# Reading an antibody interface on a Vibrio ANR regulator

The target is an ANR family transcriptional regulator from the Vibrio harveyi group, and the sequence used may be just one domain of it.

Target sequence: MKSKTYVELAKHAGQAEREGRWQDAYQFWSLAQQNASGNHTDNAWAERRALFCQHRIPKPNPIVAKLKTYFFNKSYRHDQ

The site is mostly helical. It includes hydrophobic residues such as target Leu9, Phe28 and Leu31, polar ones such as Gln33, Gln34 and Asn35, and a loop from Ala36 to Asn39. The binder is an antibody Fv, numbered sequentially along each chain rather than by an antibody convention.

Starting design: VH: QVQLQQSGPELVRPGASVKMSCKASGYDFLFNIIHWVKQRPGQALEWIGMINPYNDEATLNQKFRGKATLNVDKSSNTAYMQLSSLTSEDSAVYYCARNVLSLLYWGQGTTLTVSS VL: DIQMTQSPASLSASVGETVTITCRASENIGDMLTWYQQKQGKSPQLLVYNADILEEGVPSRFSGSGSGTQFSLKINSLQPEDFGGYFCQHRYSNPRTFGGGTKLEVK

Backbone model:
């Protein structure tokens, strides 16, 4: 049985995923998972989605981050 | 670094109320549920309940209904627990813990002593 | 409520020995079982989650096993720092409940 809170949080997570907002998606899936107690299927699904989104969060390397910022401002486009 | 800093020890009389705090830092407070747990010597730990800072929704163990009240203050990144109508059975160490997926990470605990 | 029955309540062992602590759940909890270590006067520290996954930084001499209703924590080749308290907790449903704990003491 899905709670209203789980459904709301999963909707926010899904929207963030579709928009490429990986940190937001991770946070909403994490909170959804925490609100799926007693529903093993939803708990497992939300945990897997949270971990997927977490792996997509950029991890700063100071030198790489500096270079990415430079090229980002010059040439890259966001389509997510 | 992530921290949960709990308020200091409390010495109170029976029948009083106490409000203890759990201040979070190093992460986005809204996105981790905070759990509260009671520990008395010689007894198993007891889950008091949890609170979702995103929507202020609290879930209590039925054993603690009427005893414990959970709240958050989003502006100070602090969770609170109030215990009412205190008796000697409420003397314990109380922990807050943040929920990260399947994991709990615990604060240092608050010792409550209820003494006549 | 799901009852967690942990055994033994206390255990004496020497450095270098292997010990096993068990938890039994009163109903099927899948793999939703966590093991904690708690030193005297300290907060619980995570050891194993989802029955058999070691938390980052936990020595490989610790291992968890089990599913459903029967779970074990094994400590191979005990070190001096391993003595202290241990308990299990399930996260399957609310209320969360804990095993009664095991005090691991040096012989």
């Amino acid at each position: 049985m899905k709670s209203k809170t789980y459904v709301e949080l999963a909707k926010h997570a899904g929207q963030a995923e579709r928009e490429g907002r990986w940190q937001d998606a991770y946070q909403f899936w994490s909170l959804a998972q925490q609100n799926a107690s007693g529903n093993h299927t939803d708990n497992a699904w939300a945990e897997r989605r949270a971990l997927f989104c977490q792996h997509r969060i950029p991890k700063p390397n100071p030198i790489v981050a500096k270079l990415k910022t430079y090229f980002f401002n010059k040439s890259y486009r966001h389509d997510q | 670094q992530v921290q949960l800093q709990q308020s200091g020890p409390e010495l109170v009389r029976p029948g009083a109320s106490v409000k203890m705090s759990c201040k979070a830092s190093g992460y986005d407070f809204l996105f981790n549920i905070i759990h509260w747990v009671k520990q008395r010597p010689g007894q198993a730990l007891e889950w008091i309940g949890m609170i979702n800072p995103y929507n202020d929704e609290a879930t209590l163990n039925q054993k603690f209904r009427g005893k414990a009240t959970l709240n958050v203050d989003k502006s100070s990144n602090t969770a609170y627990m109030q215990l009412s109508s205190l008796t000697s059975e409420d003397s314990a160490v109380y922990y807050c813990a943040r929920n990260v997926l399947s994991l709990l990470y615990w604060g240092q605990g608050t010792t409550l002593t209820v003494s006549s | 409520d799901i009852q967690m029955t942990q055994s033994p309540a206390s255990l004496s062992a020497s450095v270098g020995e292997t010990v096993t602590i068990t938890c039994r759940a009163s109903e099927n909890i899948g793999d939703m079982l966590t093991w904690y270590q708690q030193k005297q006067g300290k907060s619980p520290q995570l050891l194993v989650y989802n029955a058999d996954i070691l938390e980052e930084g936990v020595p490989s001499r610790f291992s968890g096993s089990g599913s459903g209703t029967q779970f074990s924590l094994k400590i191979n080749s005990l070190q001096p720092e391993d003595f202290g308290g241990y308990f299990c907790q399930h996260r399957y449903s609310n209320p969360r409940t804990f095993g009664g704990g095991t005090k691991l003491e040096v012989k």

All structures and effects on binding here come from a computer model, and none has been measured. Each variant is built on the running best and compared with it.

## Variant 1

What do heavy-chain F31H and I33L, both in CDR-H1, do to the starting design?

Prediction: The variant ranks worse. Heavy-chain Phe31 packs against target Gln27 and Phe28, whereas histidine hydrogen-bonds to Gln27 and loses Phe28. Leucine at 33 keeps the isoleucine's contacts, but heavy-chain Tyr54 loses target Leu9. Reduced hydrophobic contact is a plausible cause, though the two mutations are not separated.

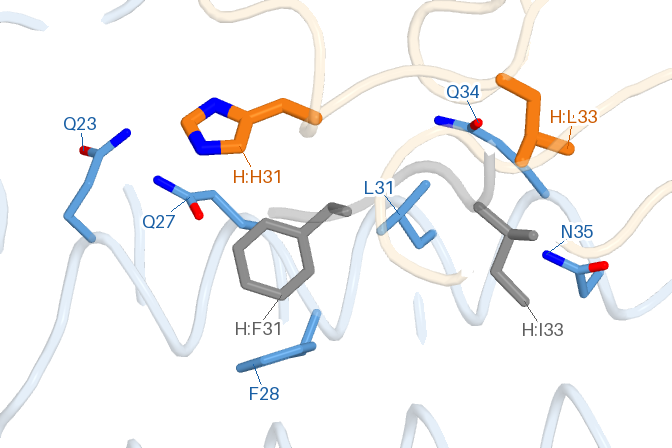
Heavy-chain F31H and I33L near target Gln27, Phe28, Leu31 and Gln34, with old side chains gray, new ones orange and target residues blue. Here and below, any dashes link polar atoms that lie close in one sampled model; only those that persist from model to model count as bonds in the text.

## Variant 2

What happens with heavy-chain I33N alone?

Prediction: The calculation favors it, and it becomes the running best. Asparagine gives up the isoleucine's packing on target Leu31 and Gln34 while keeping the backbone hydrogen bond to Gln34. Those contacts do not explain the gain, although a small amide may suit the neighboring target amides, Gln34 and Asn35.

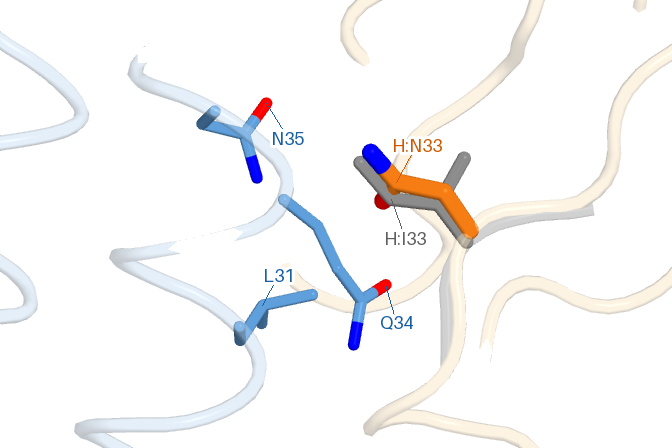
Heavy-chain I33N beside target Leu31, Gln34 and Asn35.

## Variant 3

How does heavy-chain F31K fare?

Prediction: It ranks far worse. In the running best, heavy-chain Phe31 rests against target Gln27, Phe28 and Leu31, and its backbone bonds to Gln34. With lysine, the model cannot place the antibody reliably. A flexible, charged side chain is probably a poor substitute for a ring on this largely hydrophobic patch.

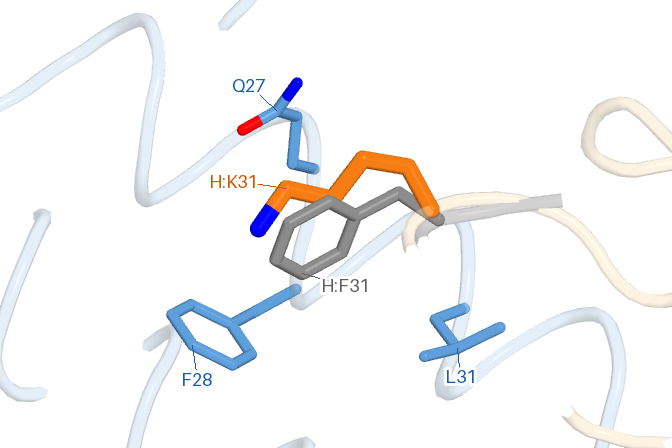
Heavy-chain F31K, laid onto the earlier pose, with target Gln27, Phe28 and Leu31.

## Variant 4

What follows from heavy-chain L101G, in CDR-H3?

Prediction: Predicted affinity falls. The leucine packs against target Ser30, while glycine only grazes Gln33 and Gln34. Heavy-chain Asn55 gains a hydrogen bond to target Thr5, but heavy-chain Asp28, Asn52 and Ser102 lose their respective contacts with Gln27, Leu31 and Glu47. The side chain at 101 seems to help seat the wider interface.

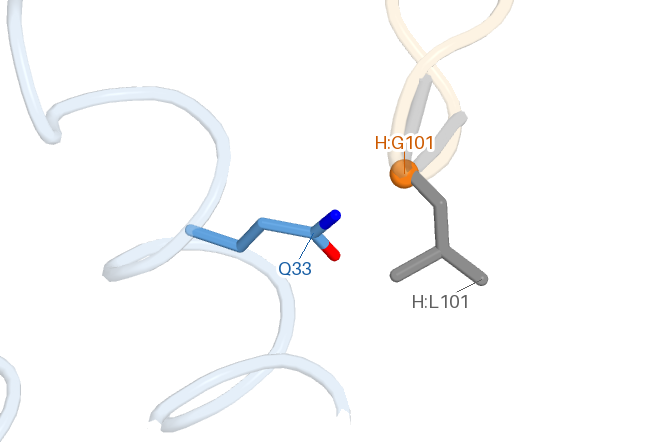
Heavy-chain L101G near target Gln33, with the old binder laid onto the new pose.

## Variant 5

How do heavy-chain D28N and N32H change the ranking?

Prediction: The pair ranks better and is carried forward. Position 28 trades a hydrogen bond to target Gln27 for a glancing contact, and position 32 remains at the fringe of Leu31 and Gln34. The gains lie elsewhere: heavy-chain Asn55 bonds to target Thr5, and light-chain Glu56 forms a salt bridge with target Lys66. The benefit may be indirect, and neither mutation can be credited alone.

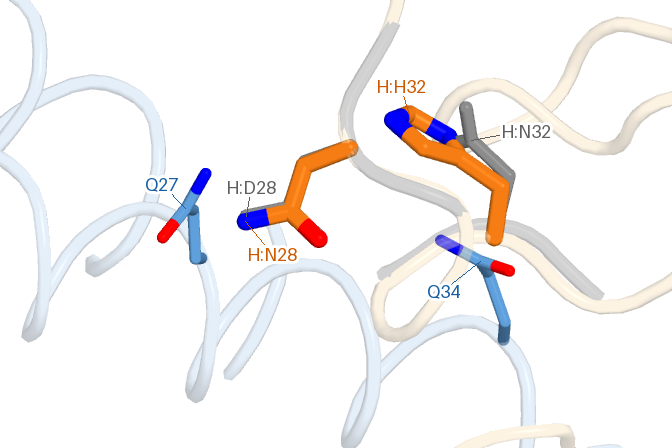
Heavy-chain D28N and N32H near target Gln27 and Gln34, with the old binder laid onto the new pose.

## Variant 6

What comes of heavy-chain L30V and N55L with light-chain D52R?

Prediction: The calculation disfavors the set. Leucine at 55 replaces the hydrogen bond to target Thr5 with packing on Glu8 and Leu9. Heavy-chain position 30 stays marginal, and light-chain position 52 loses its faint contact with target Lys74. Heavy-chain Phe31, Val100 and Leu101 also part from target Leu31, Ile63 and Leu67, respectively, which may outweigh the new packing.

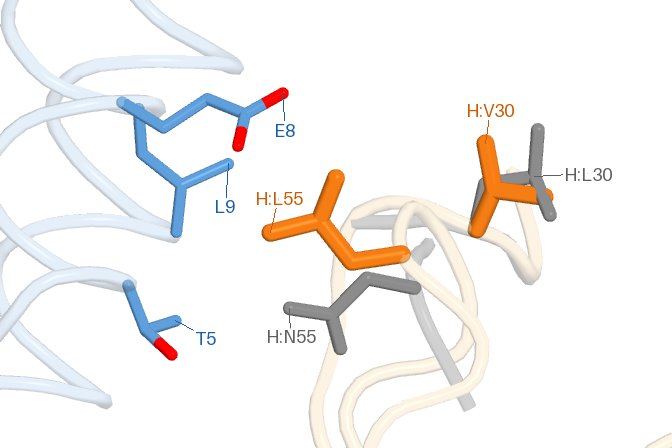
Heavy-chain N55L and L30V with target Thr5, Glu8 and Leu9.

## Variant 7

What is the effect of heavy-chain E57A and light-chain E56L?

Prediction: Predicted affinity falls sharply. Alanine cannot make the hydrogen bond from heavy-chain Glu57 to target Thr5. On the light chain, leucine loses the packing and salt bridge with target Lys66, and neighboring Glu55 loses its bridge to that lysine too. Both mutations remove a carboxylate from a polar partner, so either or both could be responsible.

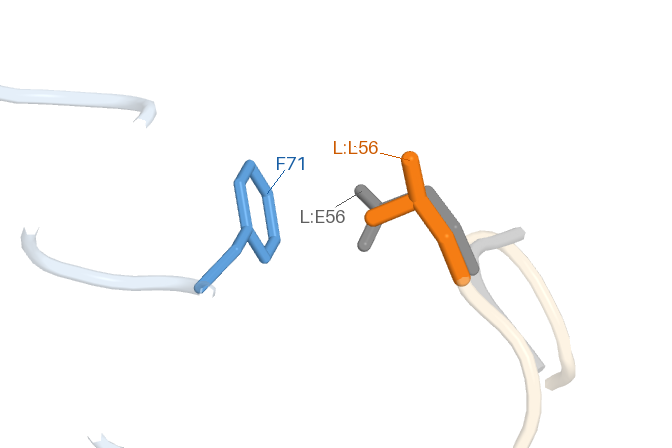
Light-chain E56L and target Phe71, with the old binder laid onto the new pose.

## Variant 8

Where do heavy-chain N52I and S102G with light-chain G30Y leave the design?

Prediction: Predicted affinity rises, making this the running best. Heavy-chain Ile52, in CDR-H2, packs against target Asn35 as well as Leu31. Light-chain Tyr30, in CDR-L1, reaches target His40, where glycine had no steady contact. Heavy-chain Gly102 gives up the serine's bonds to target Gln33 and Glu47 but binds Gln33 through its backbone, as heavy-chain Leu101 now does too.

Contacts with target Ile63 and Leu67 disappear, along with the bond from heavy-chain Asn55 to Thr5. Added packing and a closer backbone fit plausibly compensate, but the credit belongs to the set.

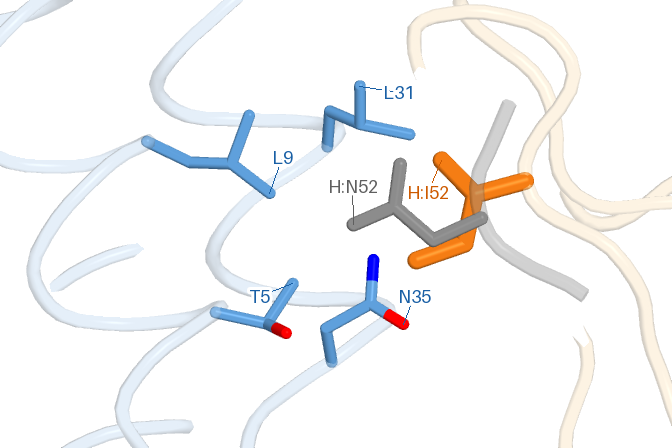
Heavy-chain N52I among target Thr5, Leu9, Leu31 and Asn35.

## Variant 9

What does heavy-chain L101H do?

Prediction: The ranking is about the same, so leucine stays. Histidine keeps the backbone bond to target Gln33 and trades packing on Ser30 and Gln33 for packing and hydrogen bonds with Tyr26, Ser30 and Glu47. Burying polar groups costs them their bonds to water, which may cancel the gain. Together with variant 4, this suggests that bulk matters more here than polarity.

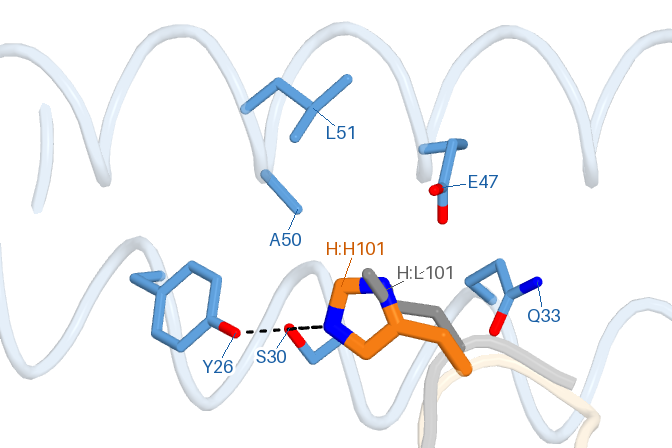
Heavy-chain L101H with target Tyr26, Ser30, Gln33 and Glu47.

## Variant 10

How does the calculation treat heavy-chain N28F?

Prediction: Predicted affinity is essentially unchanged, and the mutation is not kept. The asparagine only brushes target Gln27, while phenylalanine packs against target Phe72. Meanwhile heavy-chain Phe31 loses target Leu31, so a contact at the edge may simply offset one nearer the center.

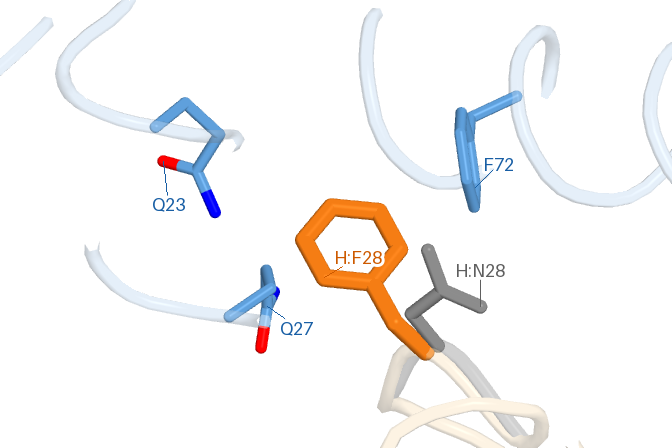
Heavy-chain N28F near target Gln23, Gln27 and Phe72, with the old binder laid onto the new pose.

## Variant 11

What happens when heavy-chain M50Y joins light-chain M32W?

Prediction: The pair is strongly disfavored by the calculation. Tyrosine turns a faint contact with target Asn35 into a hydrogen bond. Tryptophan keeps the methionine's packing on target His40 and Asn43, extends to Ala44 and Glu47, and bonds to His40. These added contacts do not account for the drop; the large rings may be hard to accommodate.

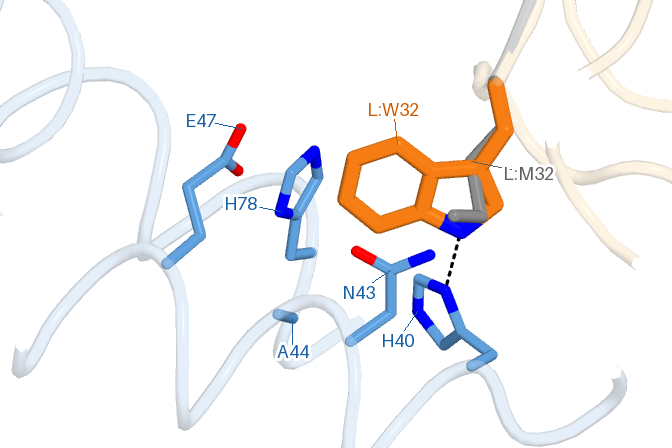
Light-chain M32W near target His40, Asn43, Ala44 and Glu47, with the old binder laid onto the new pose.

## Variant 12

How do heavy-chain N33F and N99Q fare with light-chain Y30G?

Prediction: The variant ranks far worse, and no dependable model of the complex emerges. In the running best, heavy-chain Asn33 and Asn99 both pack against target Gln34, Asn33 hydrogen-bonds to Gln34 and Asn35, and light-chain Tyr30 rests on target His40. Larger side chains may crowd Gln34 while glycine removes the ring from His40, but these effects cannot be separated.

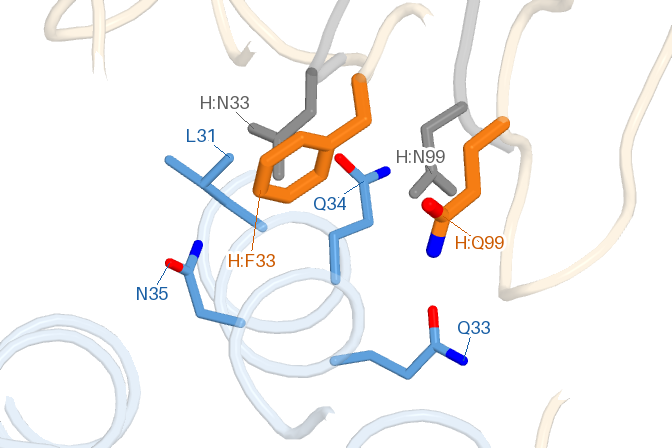
Heavy-chain N33F and N99Q with target Leu31, Gln33, Gln34 and Asn35.

## Variant 13

What results from heavy-chain E57N with light-chain Y30N and R91H?

Prediction: Predicted affinity falls. Asparagine at heavy-chain 57 fails to keep the hydrogen bond to target Thr5, perhaps because it is shorter. Light-chain position 30 loses target His40, and position 91 loses its faint contacts with Gln33, Asn43 and Glu47. Light-chain Met32 also leaves His40 and Asn43, while Tyr92 swaps its backbone bond to target Gly38 for a bond to His40. The light chain appears less well seated overall.

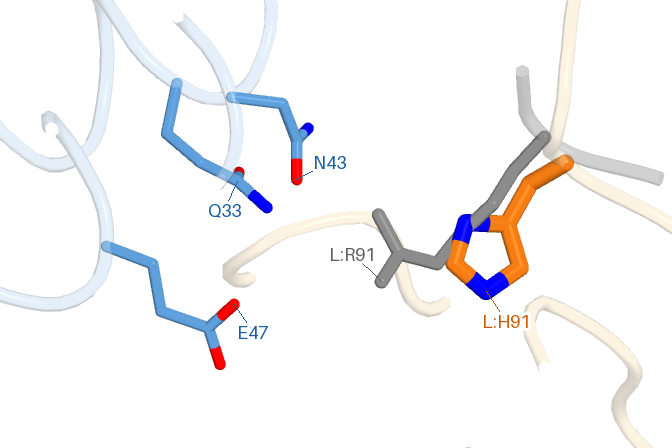
Light-chain R91H near target Gln33, Asn43 and Glu47.

## Variant 14

What does heavy-chain F31V change?

Prediction: It ranks worse. Valine keeps the packing on target Gln27 and Leu31 and the backbone bond to Gln34, but it does not reach Phe28. Heavy-chain Glu57 gains packing on target Thr5, without making up the difference. Read alongside histidine and lysine, this suggests that position 31 needs a side chain both large and hydrophobic.

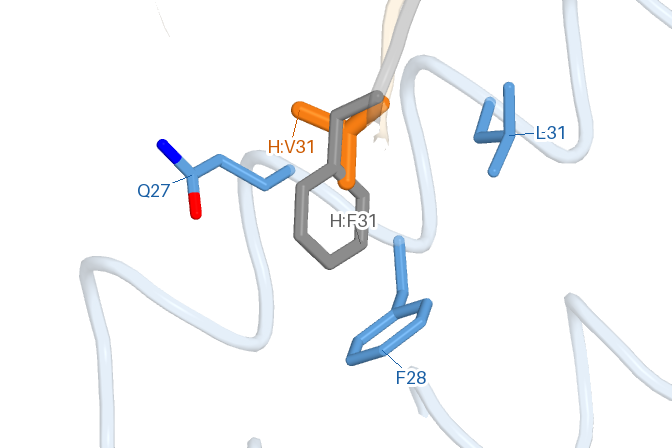
Heavy-chain F31V against target Gln27, Phe28 and Leu31.

## Variant 15

How do heavy-chain L30Y, H32L and L101S perform together?

Prediction: Predicted affinity falls steeply. Positions 30 and 32 make only marginal contacts before and after. Serine at 101 keeps the backbone bond to target Gln33 but loses the packing on Ser30 and Gln33, and heavy-chain Gly102 loses its own bond to Gln33. This fits a need for bulk at 101, although the CDR-H1 mutations may contribute.

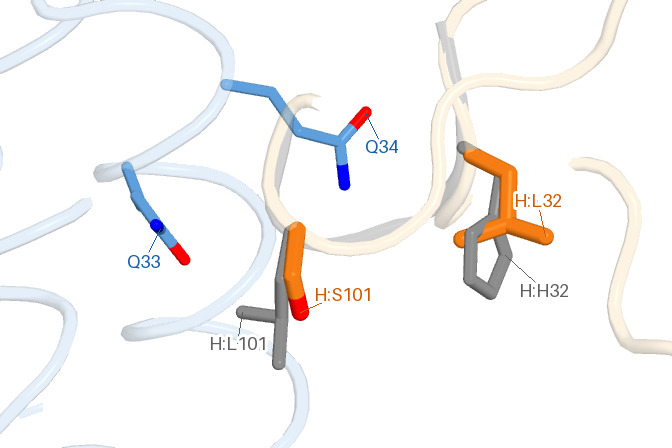
Heavy-chain L101S and H32L near target Gln33 and Gln34, with the old binder laid onto the new pose.

## Variant 16

What is the outcome of heavy-chain N28K with light-chain D31S and S93Q?

Prediction: The variant ranks about level with the running best and is not adopted. The lysine skims target Gln23 and Gln27, the serine loses the aspartate's slight contact with His40, and the glutamine stays at the edge of Ser37 and Gly38. Heavy-chain Phe31 loses target Leu31 and light-chain Met32 loses His40, with little net effect. These peripheral positions appear tolerant.

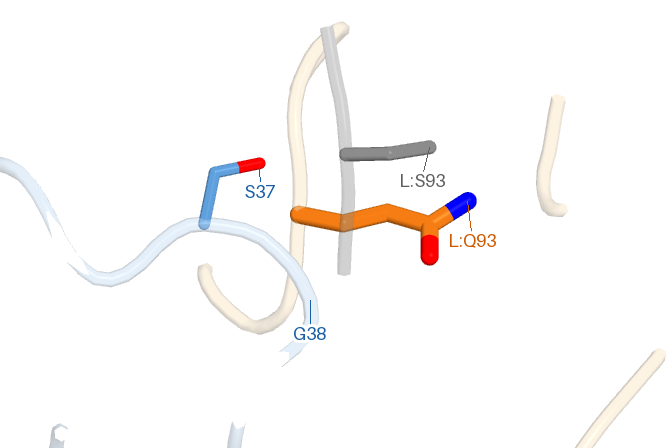
Light-chain S93Q beside target Ser37 and Gly38.

## The best design

The best design overall is variant 8, which carries heavy-chain D28N, N32H, I33N, N52I and S102G with light-chain G30Y. It ranks far better than the start, and its interface is predicted with confidence.

Final design: VH: QVQLQQSGPELVRPGASVKMSCKASGYNFLFHNIHWVKQRPGQALEWIGMIIPYNDEATLNQKFRGKATLNVDKSSNTAYMQLSSLTSEDSAVYYCARNVLGLLYWGQGTTLTVSS VL: DIQMTQSPASLSASVGETVTITCRASENIYDMLTWYQQKQGKSPQLLVYNADILEEGVPSRFSGSGSGTQFSLKINSLQPEDFGGYFCQHRYSNPRTFGGGTKLEVK

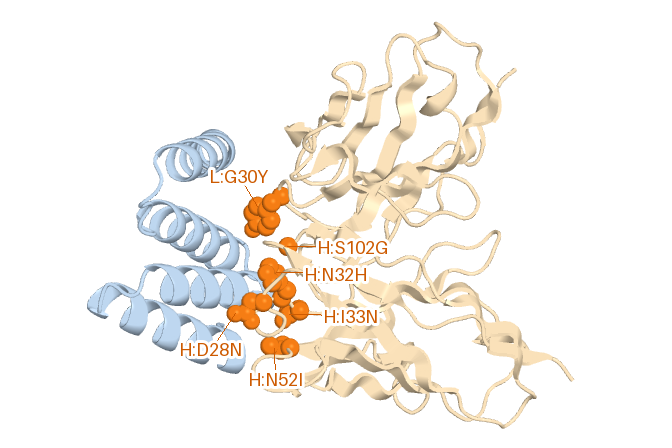
The whole final complex, with the target pale blue, the binder pale orange and side chains that differ from the start as orange spheres.

## What this target wants

The predictions favor hydrophobic cover for target Leu9, Phe28 and Leu31, supplied by heavy-chain Phe31, Ile52 and Tyr54. Phenylalanine is preferred to both lysine and valine at 31. Around target Gln34 and Asn35 they favor compact amides, with heavy-chain Asn33 outranking isoleucine and Asn99 alongside it.

Near target Ser30 and Gln33, heavy-chain 101 appears to need a substantial side chain, either leucine or histidine, while the backbones of 101 and Gly102 bond to Gln33. Heavy-chain Glu57 bonds to target Thr5. On the light chain, Tyr30, Met32 and Tyr92 pack around target His40, and Tyr92 and Asn94 bond to the loop at Gly38 and Ser37. Support for most of these individual residues comes only from combined mutations or modelled contacts.

The calculations argue against shrinking heavy-chain 31 or 101, removing heavy-chain Glu57 and light-chain Glu56 together, or placing large rings at both heavy-chain 50 and light-chain 32. Extra contacts alone, whether at the rim or through new hydrogen bonds, do not reliably raise predicted affinity.